Side-chain swaps in a minibinder against a bacterial tail terminator

The target is a tail terminator protein from bacteria.

Target sequence: MTDLHDREAPDSEDFVVHWLAPLLRSATERETDDVLPFAVVQQISGDDDVDTGTAEDAIQVDWFDRARDGMEAAQRSKLTAREGHRRMLLLAHDLPAIEVSDGTTVGADYLTTTMKPTRMPYADEKIVRYVSRYRLGTSFVAAP

Starting binder sequence: MSEESKKELEKLLKENPDFLELFEKVLKVLKEGTEEEKEKYKEFPPPEKLVFRAIVEYEKTGNEKLLITKIKWAVNLQKELKKKEEQ

Here is the predicted structure of the unmutated complex.
């Protein structure tokens, strides 16, 4: 019998933010004055299985960039999104264990791509947004 | 392992013969491999890596439901990777 009173689904958003940190600034929200390039990580759905102590989370990453380095915003942001997506594919290959903000260690059991980086509308015309989506499988961790 | 879990695992393997081959390969490394060979699991493709880790975890915890779930995830991973290779 699994004792689930002291176990819970891990914070998948924070896990991905930690994974992306070596590449670019990222968080679960973007503020207007945040420096670009920037990634916003959001869990957009998920499914917990308390009988097995596992979670499958749908994760969206928004990639933001602007004109720089001699490139127009669309071109620059596409490269940023491709670099970010490549780092996410490395997550899927390595399946790392990472200590996240609450002190727990989260390990990825699998990651698959459900939507490759795709350009999406954005209100500020100087910034170009690309979005990619993934499914992340994890196991429950000790509750803080 | 319970009879229910054994039957579920056997059914899953029977229904996925390409995965059965992968599963048996990982089992062989776990049973017969040197410590050096087992250490190389870090270089396995994702489906094999997940199976290896799931079995090691099961040997430590006895959690058969978790094992079955992770094996199902590995089957799906293998299918997704083969689909991409065919494109």
């Amino acid at each position: 019998m699994t004792d689930l009173h002291d176990r819970e689904a891990p914070d998948s958003e924070d896990f991905v933010v930690h994974w992306l940190a070596p590449l670019l600034r990222s968080a679960t929200e973007r503020e207007t004055d945040d420096v670009l390039p920037f990634a916003v990580v959001q869990q957009i759905s998920g499914d917990d299985d308390v009988d097995t102590g596992t979670a499958e989370d749908a994760i969206q990453v928004d990639w933001f960039d602007r004109a720089r380095d001699g490139m127009e915003a669309a071109q620059r942001s596409k490269l940023t999104a491709r670099e970010g997506h490549r780092r996410m594919l490395l997550l899927a290959h390595d399946l790392p264990a990472i200590e996240v903000s609450d002190g727990t260690t989260v390990g990825a059991d699998y990651l698959t791509t459900t939507m490759k980086p795709t350009r999406m509308p954005y209100a500020d015309e100087k910034i170009v947004r690309y979005v990619s989506r993934y499914r992340l499988g994890t196991s429950f961790v000790a509750a803080p | 392992m319970s009879e229910e879990s054994k039957k579920e695992l056997e059914k899953l393997l029977k229904e996925n013969p390409d995965f059965l081959e992968l599963f048996e390969k990982v089992l062989k490394v776990l049973k017969e491999g040197t410590e050096e060979e087992k250490e190389k699991y870090k270089e396995f493709p994702p489906p094999e890596k997940l199976v290896f880790r799931a079995i090691v975890e099961y040997e430590k915890t006895g959690n058969e439901k978790l094992l079955i779930t992770k094996i199902k995830w590995a089957v799906n991973l293998q299918k997704e990777l083969k689909k991409k290779e065919e494109q």

All structures and binding changes described here are computed predictions, not experimental observations.

1. The first step swaps binder leucine 50 to glutamine, asparagine 63 to aspartate and lysine 70 to tyrosine. The variant is predicted to bind far worse than the starting design, which is kept. No reliable pose emerges. Originally, Leu50 and Lys70 lie against target Asp109, and Asn63 hydrogen-bonds to target Thr2. Tyrosine cannot replace the lysine's salt bridge to Asp109, one possible cause among the three swaps.

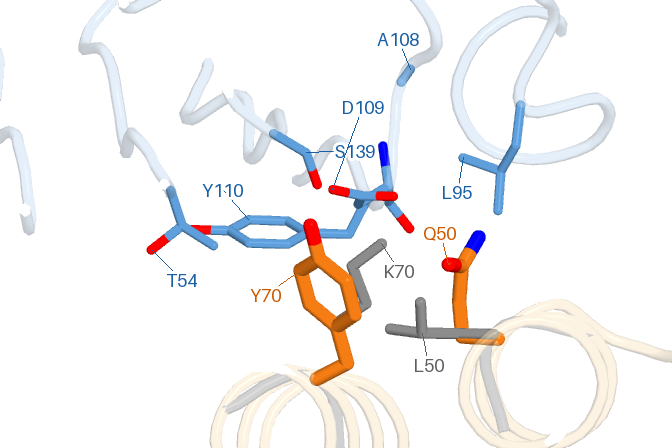
Lysine 70 to tyrosine and leucine 50 to glutamine, overlaid on the earlier pose near target Asp109 and Ser139, with old side chains gray, new ones orange and target residues blue. Each close-up shows one of several predicted models, with close polar atoms joined by dashes; only those that persist from model to model count as bonds in the text.

2. Swapping asparagine 63 to arginine and threonine 69 to asparagine greatly destabilizes the modelled complex, and both are discarded. The binder cannot be placed with confidence. A long cation replaces the loop residue that bonded to target Thr2, while Asn69 lacks the methyl group that may help Thr69 fit against target Thr52.

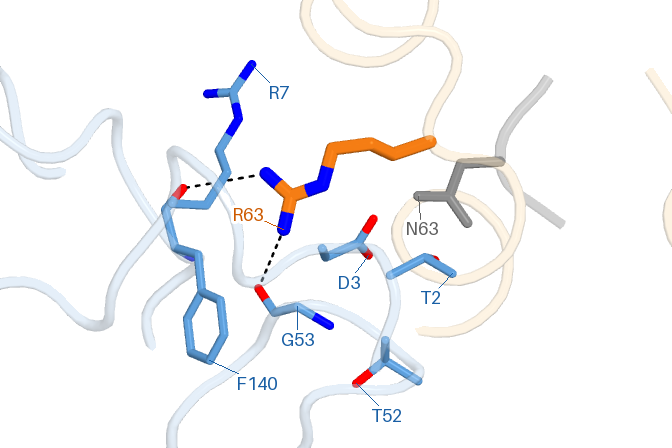
Asparagine 63 to arginine, near target Thr2, Arg7 and Thr52.

3. With threonine 69 to isoleucine and lysine 70 to tyrosine, predicted binding falls sharply, so the starting design stays. The pose is again uncertain. These neighbours in helix 5 normally meet target Thr52, Asp109 and Ser139, and the swaps remove a hydroxyl from one and a charge from the other.

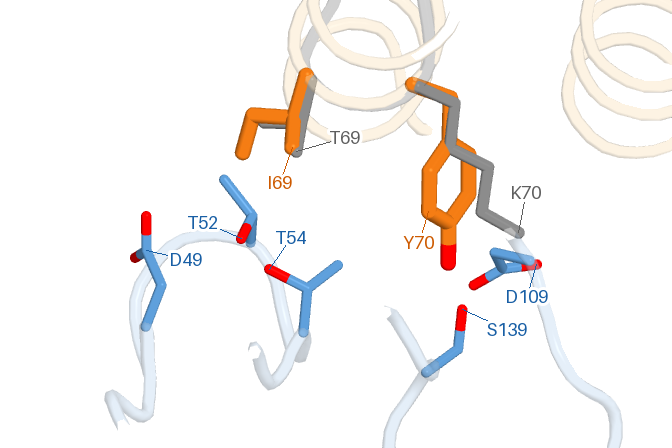
Threonine 69 to isoleucine and lysine 70 to tyrosine, overlaid on the earlier pose near target Thr52 and Asp109.

4. The variant with lysine 49 to proline and leucine 77 to glutamine looks a far weaker binder in the prediction and is dropped. It has no dependable pose. Proline cannot reproduce the hydrogen bond from Lys49 to the backbone of target His93 and may distort helix 4. Leu77 only grazed target Tyr110 and Thr112.

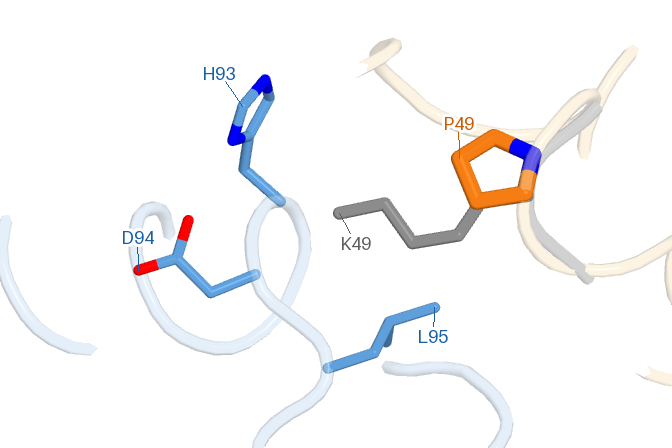
Lysine 49 to proline, overlaid on the earlier pose beside target His93, Asp94 and Leu95.

5. Leucine 50 to phenylalanine, asparagine 63 to glutamate and glutamate 80 to aspartate together severely destabilize the predicted complex, and none is kept. With no trustworthy pose, the causes are conjectural. Phe50 could crowd target Asp109, Glu63 could disturb the bond to target Thr2, and Asp80 may be too short to preserve the salt bridge to target Arg135.

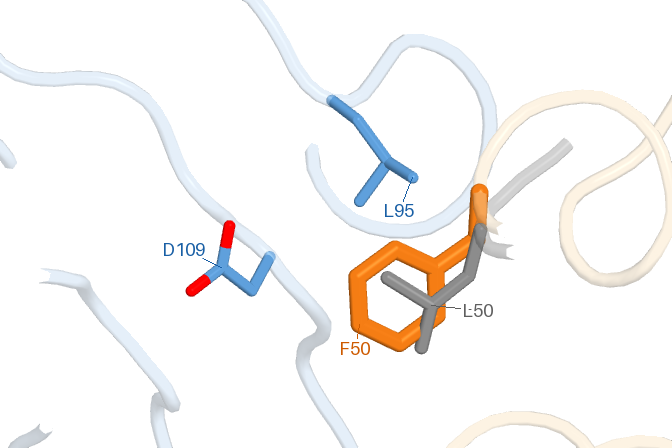
Leucine 50 to phenylalanine, near target Leu95 and Asp109.

6. This step swaps phenylalanine 19 to glutamine, proline 46 to tryptophan and leucine 66 to glutamine. Predicted binding increases, making this the best design so far. Pro46 and Leu66 hardly reached the target. Trp46, in a loop, now rests on target Leu95 and forms a main-chain hydrogen bond with target His93. Gln66, in helix 5, lies against target Thr52 and bonds to the backbone there and at Gly53. Position 19 has no lasting contact either way.

Elsewhere, Pro45 settles against target His93 and Lys65 against target Asp51 and Thr52. Lys49 shifts its bond from target His93 to Asp94, and Glu80 leaves target Thr112. The larger ring and new amide plausibly both help, though neither is tested alone.

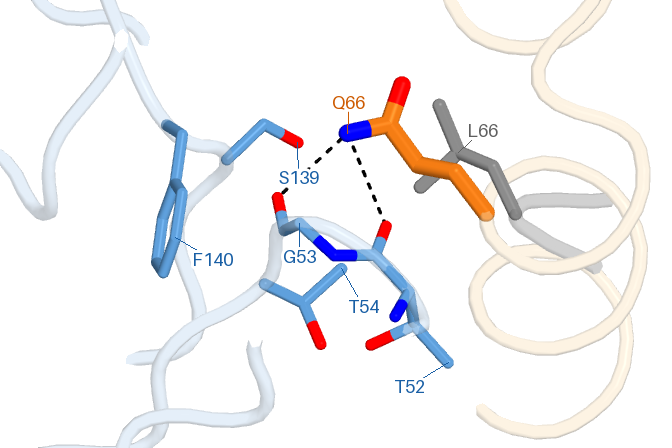
Leucine 66 to glutamine, beside target Thr52, Gly53 and Thr54.

7. Combining lysine 49 to isoleucine, tryptophan 73 to arginine and leucine 77 to isoleucine gives a far poorer predicted binder, and the step 6 design remains. No convincing pose is found. Trp73 had covered target Thr54, Glu56, Asp109, Tyr110 and Gly137 and hydrogen-bonded to Glu56, a broad fit that arginine probably cannot imitate. Ile49 also lacks the amine for bonding to the target backbone.

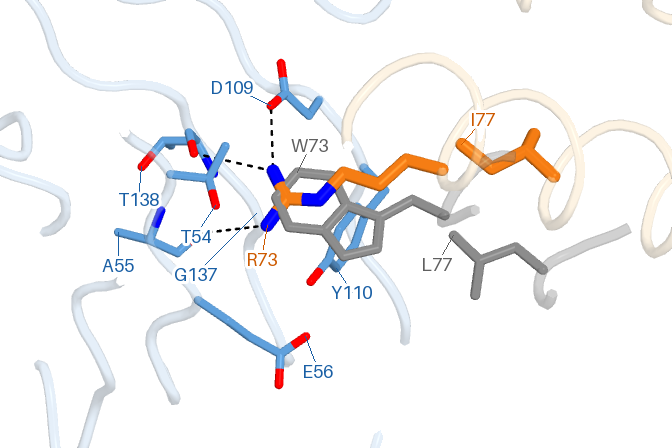
Tryptophan 73 to arginine and leucine 77 to isoleucine, with target Thr54, Glu56, Asp109 and Tyr110.

8. Threonine 69 to leucine, on its own, strongly destabilizes the computed complex and is rejected. The contact with target Thr52 gives way to an uncertain pose. Together with the asparagine and isoleucine variants, this suggests a snug site suited to threonine's small, branched, polar side chain.

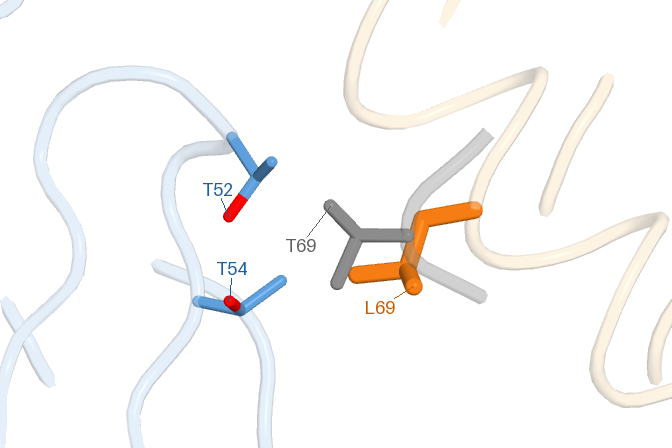
Threonine 69 to leucine, near target Thr52 and Thr54.

9. For lysine 49 to arginine, arginine 53 to histidine and glutamine 66 to glutamate, expected binding drops steeply, and the best design so far is unchanged. The placement is unresolved. All three original residues bonded to target backbone: Lys49 at Asp94, Arg53 at Leu95 and Ala108, and Gln66 at Thr52 and Gly53. Histidine has less reach than arginine, and charged glutamate cannot donate a hydrogen bond to a carbonyl.

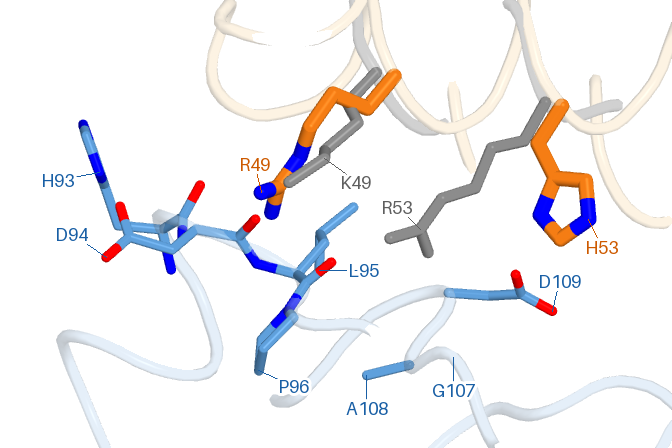
Arginine 53 to histidine and lysine 49 to arginine, overlaid on the earlier pose near target Asp94, Leu95 and Ala108.

10. The variant with only leucine 77 to isoleucine looks a better binder in the prediction and is carried forward. Both residues sit against target Tyr110 and Thr112, so the local contacts do not explain the gain. Isoleucine's branching may adjust the fit, since Trp46 now reaches target Tyr110 and bonds to the backbone of Asp109, while Lys65 leaves target Asp51. The loss in step 7 therefore probably involved the other swaps.

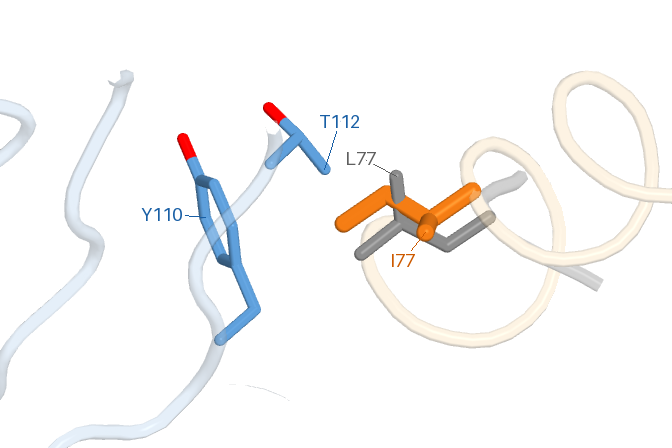
Leucine 77 to isoleucine, with target Tyr110 and Thr112.

11. Threonine 61 to aspartate and asparagine 63 to isoleucine stabilize the modelled complex, and both join the best design so far. Thr61, in helix 4, had no persistent contact, whereas Asp61 forms a salt bridge with target Arg7 and a backbone hydrogen bond to target Thr2. Ile63 trades the asparagine's bonds to target Thr2 and Thr52 for hydrophobic contact with target Leu4. The pair appears to complement the target's N-terminal segment, although Gln66 stops resting on target Thr52.

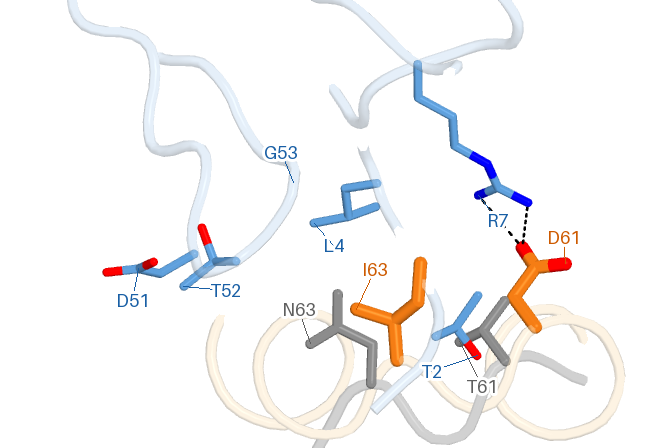
Threonine 61 to aspartate and asparagine 63 to isoleucine, near target Thr2, Leu4 and Arg7.

12. With proline 45 to glutamate, isoleucine 63 to methionine and glutamine 66 to glutamate, predicted binding decreases greatly, and the step 11 design is kept. Glu45 and Met63 merely brush target His93 and Leu4, where their predecessors sat closely. Glu66 gives up the bond to target Gly53 for one to Ser139 and pairs with target Arg7, which Asp61 loses. The salt bridge thus moves without adding another. Lys49 also loses its bond to target Leu95.

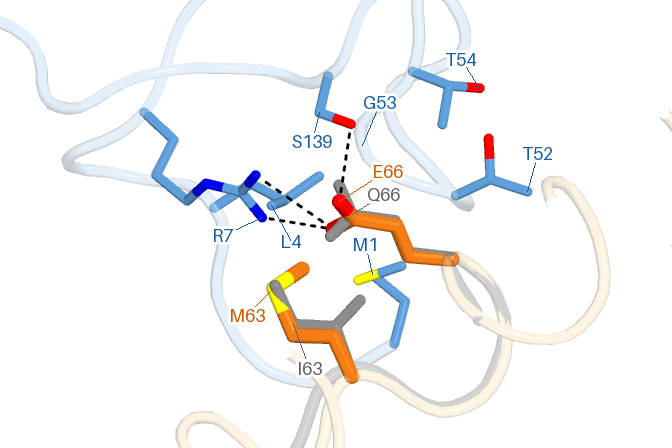
Glutamine 66 to glutamate and isoleucine 63 to methionine, near target Leu4, Arg7 and Ser139.

13. The variant carrying leucine 50 to phenylalanine and lysine 70 to alanine is predicted to bind far worse and is set aside. It adopts no reliable pose. Both swaps alter the surroundings of target Asp109, adding a bulky ring and removing the opposing charge.

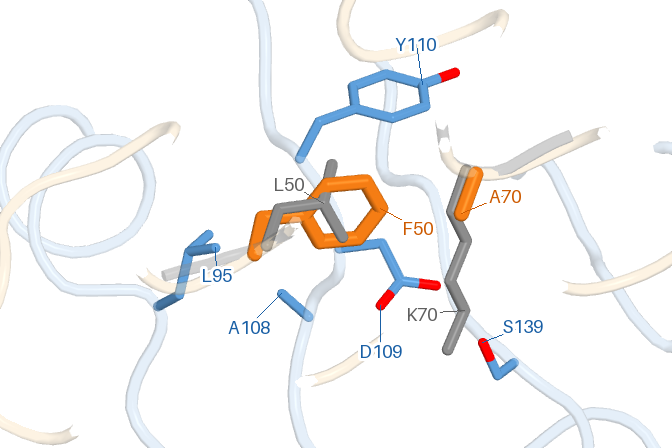
Leucine 50 to phenylalanine and lysine 70 to alanine, overlaid on the earlier pose around target Asp109.

14. Proline 45 to isoleucine, isoleucine 63 to asparagine and glutamine 66 to alanine destabilize the predicted complex and are not retained. Ile45 keeps contact with target His93, which Trp46 now also meets. Asn63 exchanges target Leu4 for a backbone bond at Thr52, and Ala66 cannot bond to target Gly53. The links from Asp61 to target Arg7 and from Trp46 to target Asp109 also vanish, suggesting that these contacts depend on neighbouring residues.

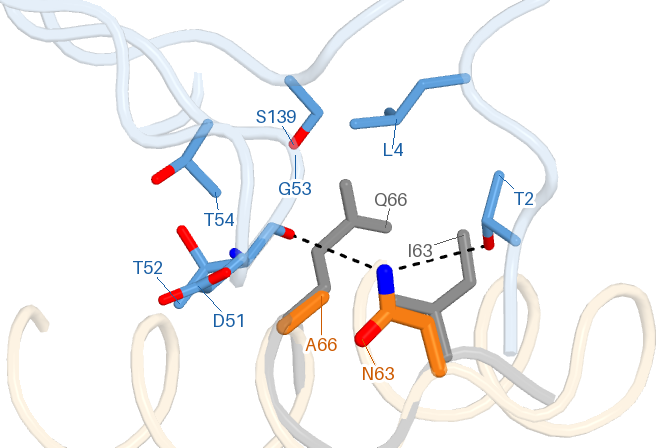
Isoleucine 63 to asparagine and glutamine 66 to alanine, near target Leu4, Thr52 and Gly53.

15. Swapping tryptophan 46 to alanine, leucine 50 to methionine and aspartate 61 to threonine lowers expected binding, so the step 11 design stands. Ala46 loses the tryptophan's hydrogen bonds and close fit against target Leu95 and Tyr110, and neutral Thr61 cannot form the salt bridge to target Arg7. Pro45 and Ile77 also lose contacts. Met50 reaches target Tyr110 as well as Asp109, apparently without compensating.

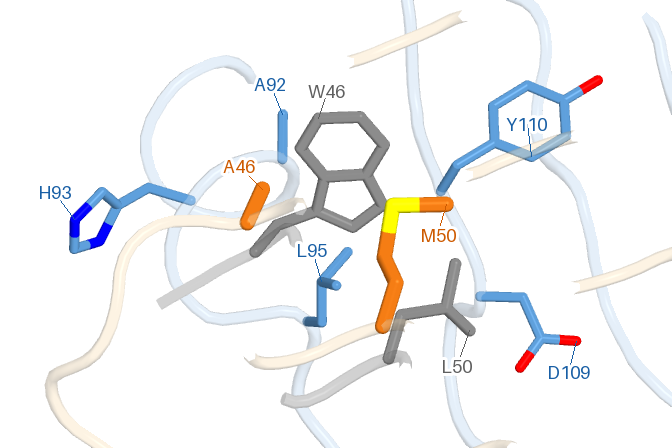
Tryptophan 46 to alanine and leucine 50 to methionine, with target Leu95, Asp109 and Tyr110.

16. The lysine 70 to phenylalanine variant looks a far worse binder in the prediction and is discarded. Its pose is uncertain. Phenylalanine can form neither the salt bridge to target Asp109 nor the hydrogen bond to target Ser139. This lone swap, alongside the tyrosine and alanine variants, suggests that the lysine's charged amine matters more than bulk.

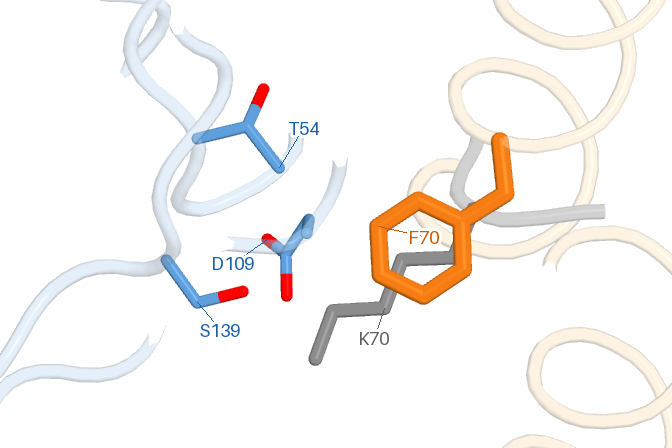
Lysine 70 to phenylalanine, near target Thr54, Asp109 and Ser139.

The best design overall comes from step 11 and carries Gln19, Trp46, Asp61, Ile63, Gln66 and Ile77. It is predicted to bind far better than the start, with a confidently modelled interface.

Final binder sequence: MSEESKKELEKLLKENPDQLELFEKVLKVLKEGTEEEKEKYKEFPWPEKLVFRAIVEYEKDGIEKQLITKIKWAVNIQKELKKKEEQ

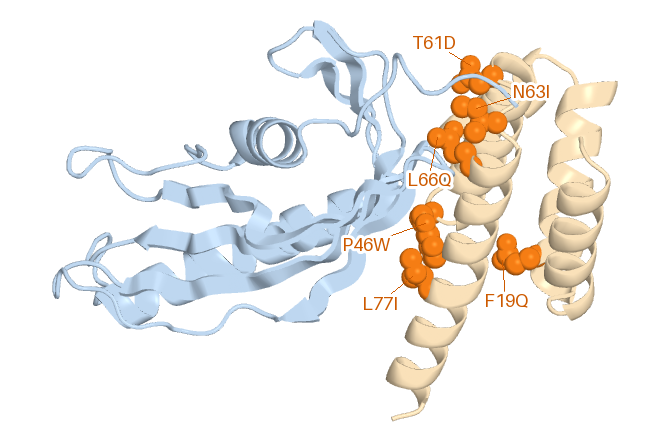
The final complex, with the target pale blue, the binder pale orange and side chains that differ from the start as orange spheres.

For this target, the predictions favor a core in binder helix 5: a positively charged Lys70 against target Asp109 and Ser139, a small Thr69 against target Thr52, and a branched, hydrophobic Ile77 on target Tyr110 and Thr112. Single swaps support these choices. Grouped swaps suggest broad aromatic rings at 73, over target Thr54 to Glu56 and Asp109, and at 46, against target Leu95 and Tyr110. They also favor long hydrogen-bond donors at 49, 53 and 66 for the target's backbone, an acid at 61 for target Arg7, and isoleucine at 63 for target Leu4. The predictions argue against removing the charge at 70 or enlarging 69, and less directly against phenylalanine at 50, glutamate at 66 or replacing either tryptophan.